Researcher: The target is a SPOUT methyltransferase from Peptostreptococcaceae, and the site spans helix, strand and loop residues. The binder is a nanobody, numbered sequentially rather than by an antibody scheme.

Target: MNITIYQKRINNELFKPLKTEYINRIKKYCNINIQNEIFSIQNKQYFIRISKKANTISSTDFADKISSILTSGYSNIVFLTGDIISSHDDFEISVTKLKTSYEMEIIMLLEQIYRAFKINNNEVYHK

Starting nanobody: DVQLQASGGGSVQAGGSLRLSCVASQNLSRFHEMGWYRQVPGSQRERVALIFKSITNYAGSVEGRFTISRDNAKNSIYLQMNNLKPEDSAVYYCRALRGQSYWGQGTQVTVSS

Predicted complex (target, then binder):
Amino acid sequence: MNITIYQKRINNELFKPLKTEYINRIKKYCNINIQNEIFSIQNKQYFIRISKKANTISSTDFADKISSILTSGYSNIVFLTGDIISSHDDFEISVTKLKTSYEMEIIMLLEQIYRAFKINNNEVYHK
Amino acid sequence: DVQLQASGGGSVQAGGSLRLSCVASQNLSRFHEMGWYRQVPGSQRERVALIFKSITNYAGSVEGRFTISRDNAKNSIYLQMNNLKPEDSAVYYCRALRGQSYWGQGTQVTVSS
Repeated sequence: MNITIYQKRINNELFKPLKTEYINRIKKYCNINIQNEIFSIQNKQYFIRISKKANTISSTDFADKISSILTSGYSNIVFLTGDIISSHDDFEISVTKLKTSYEMEIIMLLEQIYRAFKINNNEVYHK
Repeated sequence: DVQLQASGGGSVQAGGSLRLSCVASQNLSRFHEMGWYRQVPGSQRERVALIFKSITNYAGSVEGRFTISRDNAKNSIYLQMNNLKPEDSAVYYCRALRGQSYWGQGTQVTVSS
């Protein structure tokens, strides 16, 4: 299973260690990549847009959504963040209704992805 | 082996309303994601509305005008379409997702100006 996050370029070095930490945690469950530009072409991709306009989702419903995508024949989940343009969106959620920096939104998304894998594997999240 | 039957299409003047229905041959509670898609000849099917648990999503072009709903007791999902525009004319398909996609055969919506 592959997860790709498309994000705007971030120049804030204060977030880099935390971002790397969550990426390393997620790598125990799947391949994860962060990219700045969309390269189309892969079949069986499921596109999730992260936006402030959409409904928020609970951590358990997010875990269930990831599991349902996997069991429905998709092998790639693509998260679209910021103002990245795509001709294709399958699902749309908000990480939080609160105003946050873009960098914090990416960290929150990564933490929720990790938490979803912990939930789906019946593991205790000790943080 | 799940069959979905979409109905409720028809012809309507711009500004009018239609309600689409999709009835499943088996319990809809077994499906995680359900939705409505539409297609004009020569184009790909596009998402119109989707429901996953309590979460609903809409295409930007229909937001505020269309409402998806679910009635598990009747094994049905609905699409209420208000303030219809000529560009909403298409064949509308319902979809249910579990293990694979199951598609209805579609219902034609035609909006005249």

How do they meet?

Modeller: The binder's CDR2 covers target Phe91 and reaches the acidic Asp61, Asp64 and Glu92. CDR1 meets target Tyr46 and Lys65, while CDR3 lies by target Ser72 and Tyr74. All structures and outcomes here are predictions, not measurements, and real binding may differ.

Researcher: The first variant is F31R+S101E. Neither binder Phe31 nor Ser101 has a steady target contact. What happens?

Modeller: It is expected to be a stronger binder and becomes the parent sequence, the base for later substitutions and comparisons until another replaces it. Arg31 forms a salt bridge with target Asp64, and Glu101 grazes target Ser72 and Tyr74. The charge pair may help, but the two contributions cannot be separated.

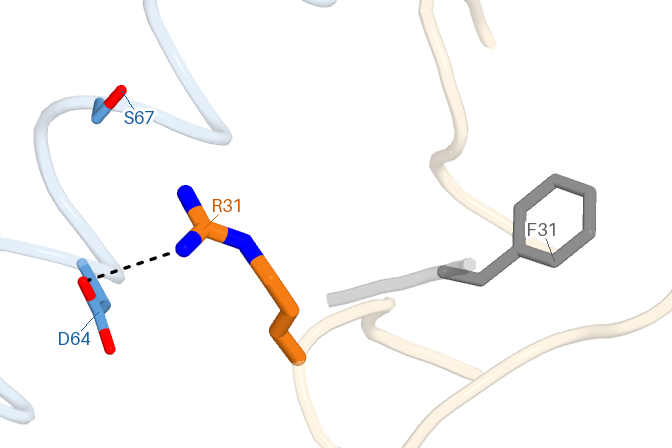
F31R near target Asp64 and Ser67, with the old binder laid onto the new pose, the old side chain gray, the new one orange and target residues blue. Only one of the repeated predictions is pictured each time, with dashes for its possible hydrogen bonds; only those that persist from model to model count as bonds in the text.

Researcher: Binder Lys53 lies against target Asp61 and Asp64, forming salt bridges with both. What about K53I?

Modeller: It is predicted to be neutral, so Lys53 stays. Ile53 touches target Asp61 without either bridge, but binder Arg98 now pairs with target Asp64, which may compensate.

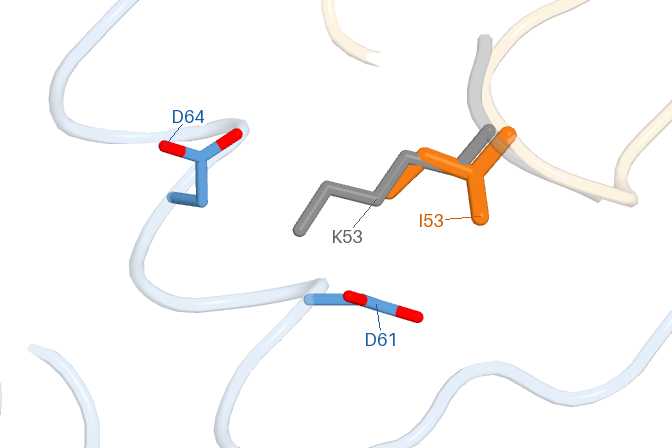
K53I beside target Asp61 and Asp64.

Researcher: And T56S+N57D? The backbone of binder Thr56 hydrogen-bonds to target Asn55, and binder Asn57 bonds to the backbone of target Glu92.

Modeller: This variant is expected to be a weaker binder. Both bonds survive, but Asp57 puts a negative charge beside target Glu92. Repulsion is a plausible cause, though Ser56 may contribute.

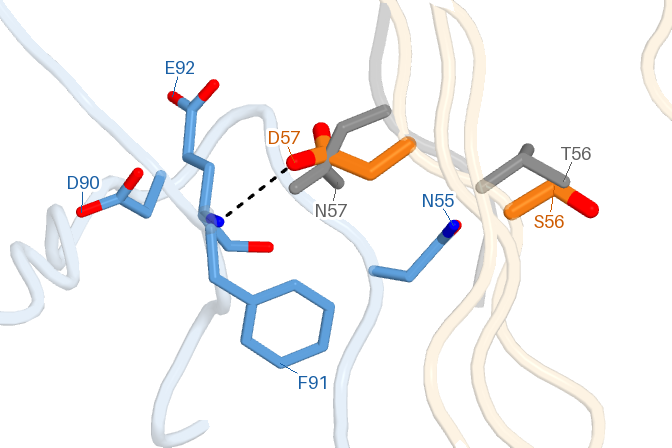
T56S+N57D with target Asn55, Asp90, Phe91 and Glu92.

Researcher: Binder Glu33 rests against target Tyr46, hydrogen-bonds to it and forms a salt bridge with target Lys65. What does E33Q do?

Modeller: The substitution is predicted to be deleterious. Gln33 hydrogen-bonds to both partners but loses the salt bridge and the tyrosine packing. Since the side chains are similar in size, charge probably matters.

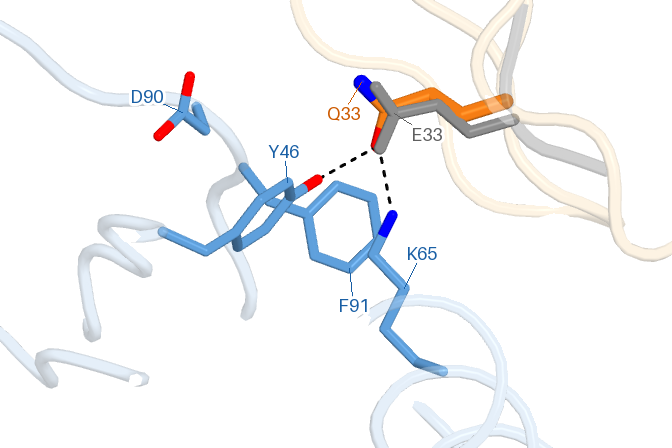
E33Q with target Tyr46, Lys65, Asp90 and Phe91.

Researcher: Next is F52L+R95L. Binder Phe52 sits against target Asp64, Lys65 and Phe91, and binder Arg95 hydrogen-bonds to target Tyr74.

Modeller: A much weaker binder is expected. The nanobody cannot be placed reliably, so there are no new contacts to interpret. Losing the aromatic ring, the hydrogen bond or both could be responsible.

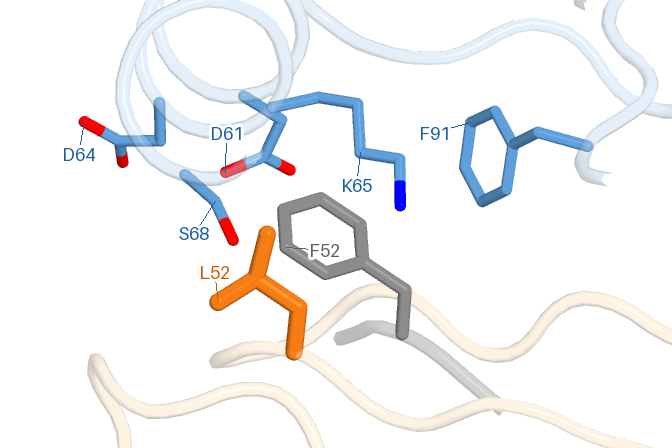
F52L with target Asp61, Asp64, Lys65 and Phe91.

Researcher: How does L50A+I55P fare? Binder Leu50 and Ile55 both touch target Phe91, and Ile55 also meets target Asn55 and Ile57.

Modeller: The pair is predicted to be strongly deleterious. Ala50 still reaches target Phe91, but Pro55 only brushes target Asn55. New salt bridges elsewhere apparently cannot make up for the thinner hydrophobic cover, and proline may also distort the loop.

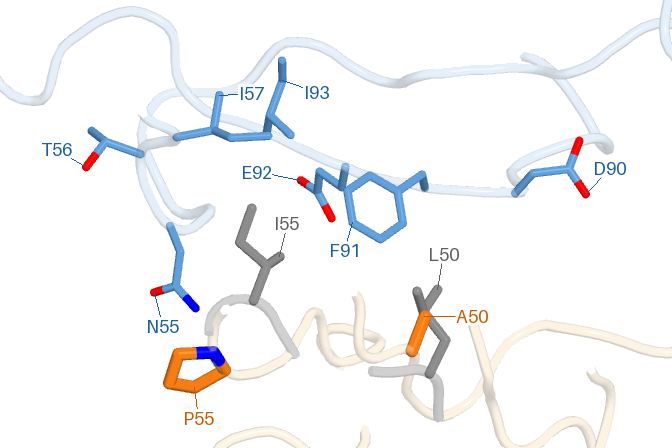
L50A+I55P with target Asn55, Ile57 and Phe91.

Researcher: H32D+F52W changes binder His32, which has no steady contact, and Phe52, which lies on target Asp64, Lys65 and Phe91. What follows?

Modeller: This is predicted to be beneficial, and both substitutions enter the parent sequence. Trp52 keeps those contacts and adds target Asp61, while Asp32 finds no steady partner. The larger ring plausibly fills the space better, although its effect is not isolated.

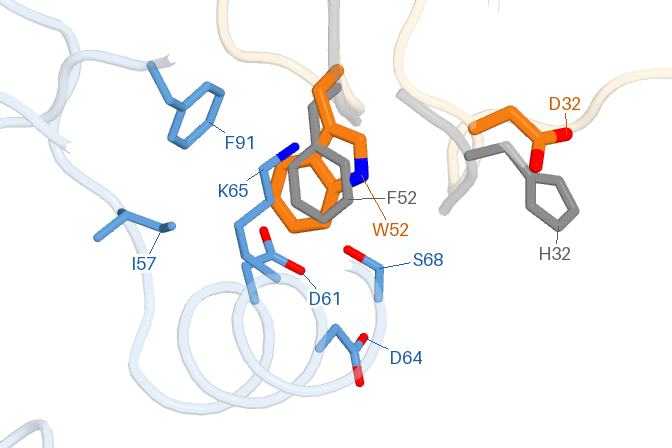
H32D+F52W with target Asp61, Asp64, Lys65 and Phe91.

Researcher: What about W52Y+I55N? Binder Trp52 spans target Asp61, Asp64, Lys65 and Phe91, while binder Ile55 covers target Asn55, Ile57 and Phe91.

Modeller: That variant is expected to be a much weaker binder. Binder Tyr52 and Asn55 hydrogen-bond to the backbones of target Lys65 and Thr56 respectively, but their packing no longer includes target Asp61, Asp64, Asn55 or Ile57. Polar bonds seem a poor exchange for broad nonpolar contact here.

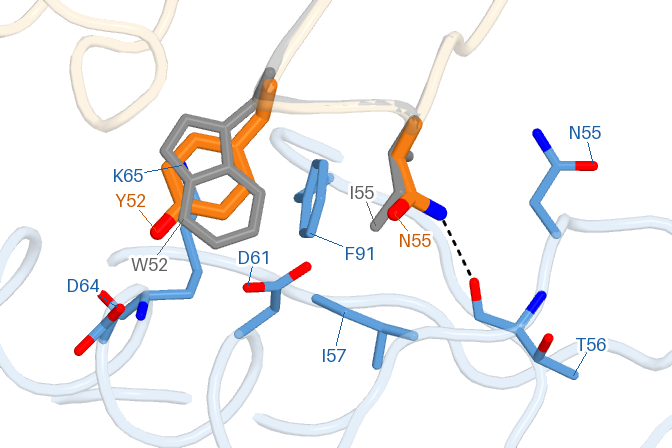
W52Y+I55N with target Thr56, Ile57, Lys65 and Phe91.

Researcher: In S54A+L97Y, binder Ser54 starts out grazing target Asn55, and binder Leu97 rests on target Ser72 and Tyr74. What is the result?

Modeller: The combination is predicted to be deleterious. Ala54 keeps the light contact. Tyr97 gains a hydrogen bond to target Ser72 but leaves target Tyr74, and that lost packing may be the cost.

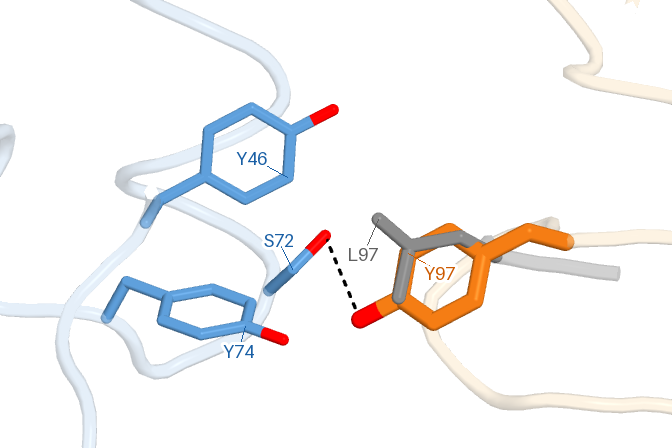
L97Y with target Tyr46, Ser72 and Tyr74.

Researcher: And K53R+N57I? Binder Lys53 pairs with target Asp61 and Asp64, and binder Asn57 bonds to the backbone of target Glu92.

Modeller: It is expected to be a weaker binder. Arg53 preserves both salt bridges. Binder Ile57 lies against target Phe91 and Glu92, but its side chain cannot hydrogen-bond, making it the likelier cause.

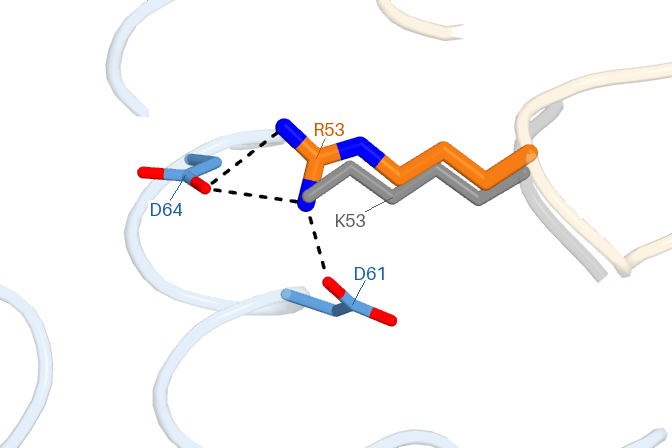
K53R beside target Asp61 and Asp64.

Researcher: Consider D32L+E33D. Binder Asp32 has no steady partner, while Glu33 engages target Tyr46 and Lys65.

Modeller: Together they are predicted to be deleterious. Leu32 also lacks a partner. Asp33 keeps the hydrogen bond and salt bridge but loses the packing against target Tyr46, perhaps because it is one carbon shorter.

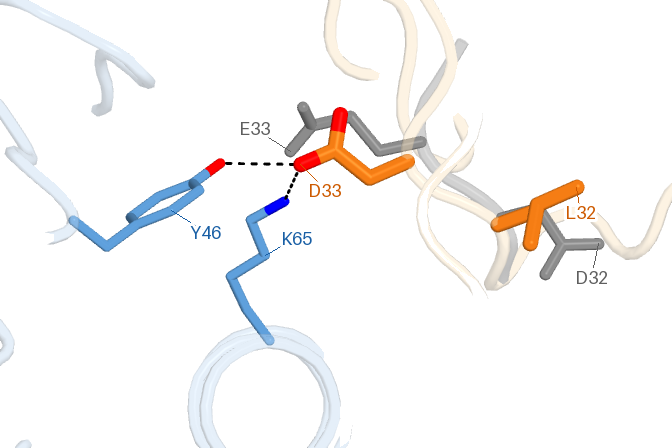
D32L+E33D with target Tyr46 and Lys65.

Researcher: E33D+E101S alters that same contact with target Tyr46 and Lys65, along with binder Glu101, which skims target Tyr74. How does it compare?

Modeller: A weaker binder is expected. Asp33 again loses the tyrosine packing, and Ser101 has no steady contact. The repeat suggests that length matters at binder position 33, though neither variant changes it alone.

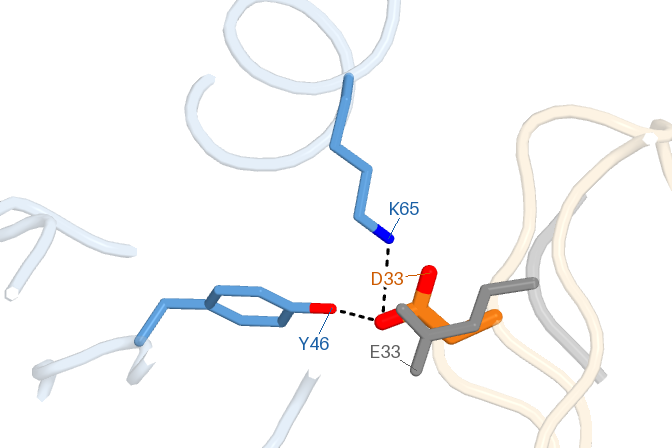
E33D beside target Tyr46 and Lys65.

Researcher: What does N57K do, given that binder Asn57 touches target Glu92 and bonds to its backbone?

Modeller: It is predicted to be strongly deleterious. Lys57 lies along target Phe91 and Glu92 without that bond, and binder Arg47 and Thr56 lose hydrogen bonds too. A precise backbone contact seems to matter more than a positive charge near this acidic stretch.

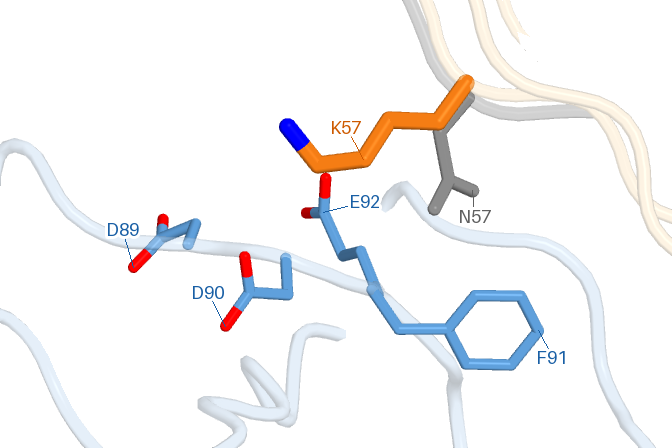
N57K with target Asp89, Asp90, Phe91 and Glu92.

Researcher: And L50I+N57R, where binder Leu50 meets target Phe91 and binder Asn57 holds the backbone of target Glu92?

Modeller: This variant is expected to be a much weaker binder. Ile50 still touches target Phe91, and Arg57 forms salt bridges with target Asp89 and Glu92, yet the backbone bond is gone. That fits the lysine result, although isoleucine's different branching may also hurt.

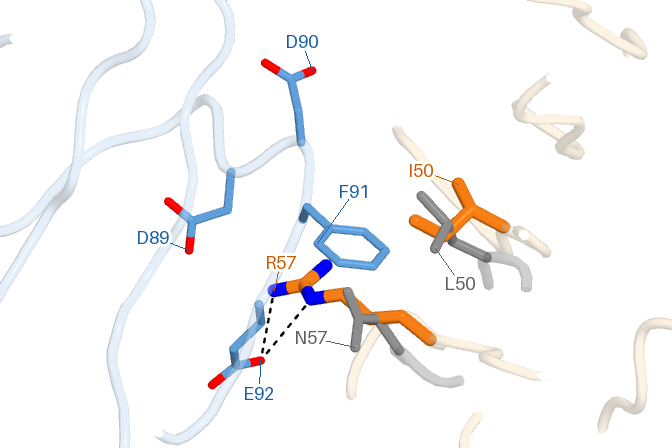
L50I+N57R with target Asp89, Asp90, Phe91 and Glu92.

Researcher: Binder Gln100, in CDR3, makes only glancing contact with target Ser72. What about Q100G?

Modeller: It is predicted to be beneficial and joins the parent sequence. Gly100 merely brushes target Thr71 and Ser72, so local contacts do not explain the gain. Elsewhere, binder Tyr37 gains a hydrogen bond to target Asp90 and binder Arg47 a salt bridge with target Glu92, while contacts with target Asn55 are lost. Glycine's flexibility may let the nanobody settle differently.

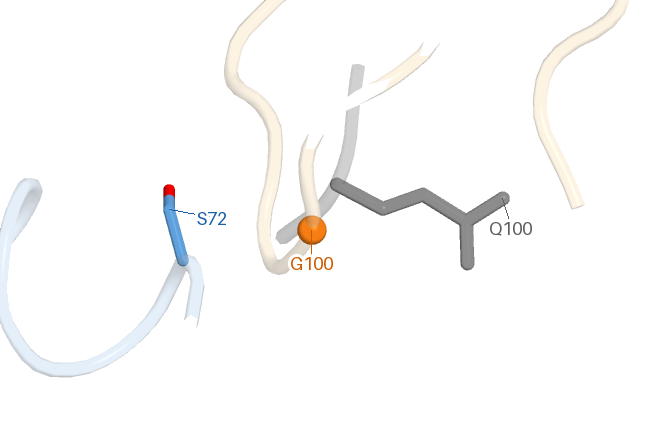
Q100G beside target Ser72.

Researcher: L50F replaces the binder leucine that lies against target Phe91. How does that fare?

Modeller: A much weaker binder is expected. Phe50 touches target Phe91 and Glu92, but binder Ile55 leaves that phenylalanine, and binder Arg47 and Asn57 lose their bonds to the target backbone. The ring probably crowds its neighbours.

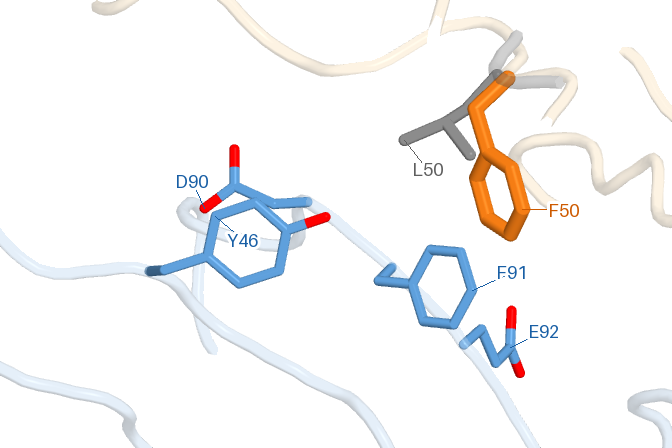
L50F with target Tyr46, Asp90, Phe91 and Glu92.

Researcher: What of E33D+G100Q? Binder Glu33 holds target Tyr46 and Lys65, and Gly100 lightly meets target Thr71 and Ser72.

Modeller: The pair is predicted to be strongly deleterious. Asp33 loses the tyrosine packing, and Gln100 grazes only target Ser72. Binder Tyr37 and Glu101 also lose their links to target Asp90 and Lys44 respectively. The costs of a shorter acid and of removing glycine probably add up.

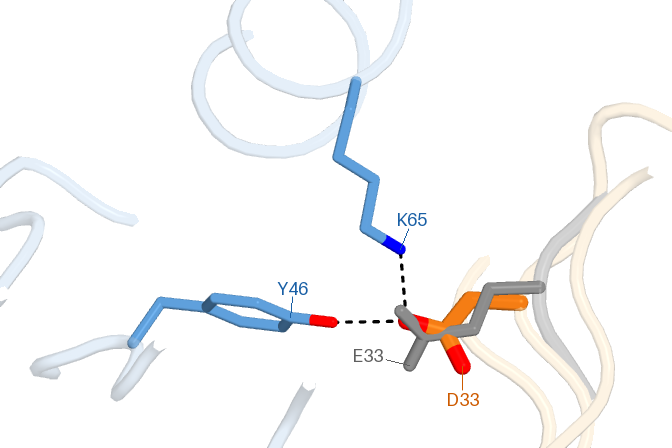
E33D with target Tyr46 and Lys65.

Researcher: E33M puts methionine in place of the binder glutamate that contacts target Tyr46 and Lys65. What happens?

Modeller: It is expected to be a weaker binder. Met33 nestles against target Lys65, Ser68 and Ile69 with no hydrogen bond or salt bridge, and binder Trp52 loses target Phe91. Nonpolar contact apparently cannot replace the charged interaction.

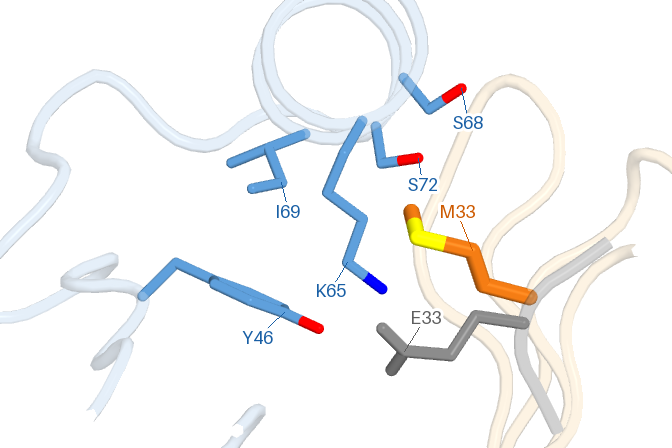
E33M with target Tyr46, Lys65, Ser68 and Ile69.

Researcher: Which design is best overall?

Modeller: The one carrying F31R+H32D+F52W+Q100G+S101E. It is expected to be a much stronger binder than the start, and its interface is predicted with confidence.

Final nanobody: DVQLQASGGGSVQAGGSLRLSCVASQNLSRRDEMGWYRQVPGSQRERVALIWKSITNYAGSVEGRFTISRDNAKNSIYLQMNNLKPEDSAVYYCRALRGGEYWGQGTQVTVSS

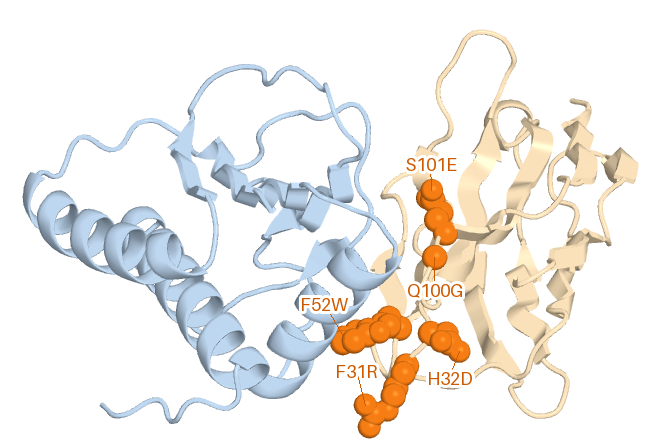
The final complex, with the target pale blue, the binder pale orange and side chains that differ from the start as orange spheres.

Researcher: What does this target want from a binder?

Modeller: The predictions favor a fitted hydrophobic cluster around target Phe91, built from a large aromatic at binder position 52 and the aliphatic Leu50 and Ile55. Binder Glu33 appears to need both its charge and its length to engage target Tyr46 and Lys65. Binder Asn57 offers a small, neutral amide to the backbone of target Glu92.

Around these, binder Tyr37, Arg47 and Arg95 meet the target's acidic stretch from Asp89 to Glu92, and binder Leu97 rests on target Tyr74. Glycine is favored over glutamine at binder position 100, while position 53 tolerates isoleucine.

On the binder, the predictions argue against a bulky ring at 50, a smaller or more polar hydrophobic cluster, a shorter or uncharged residue at 33, and a charged or purely nonpolar one at 57. Extra salt bridges do not appear to repay the loss of close packing or of that backbone hydrogen bond.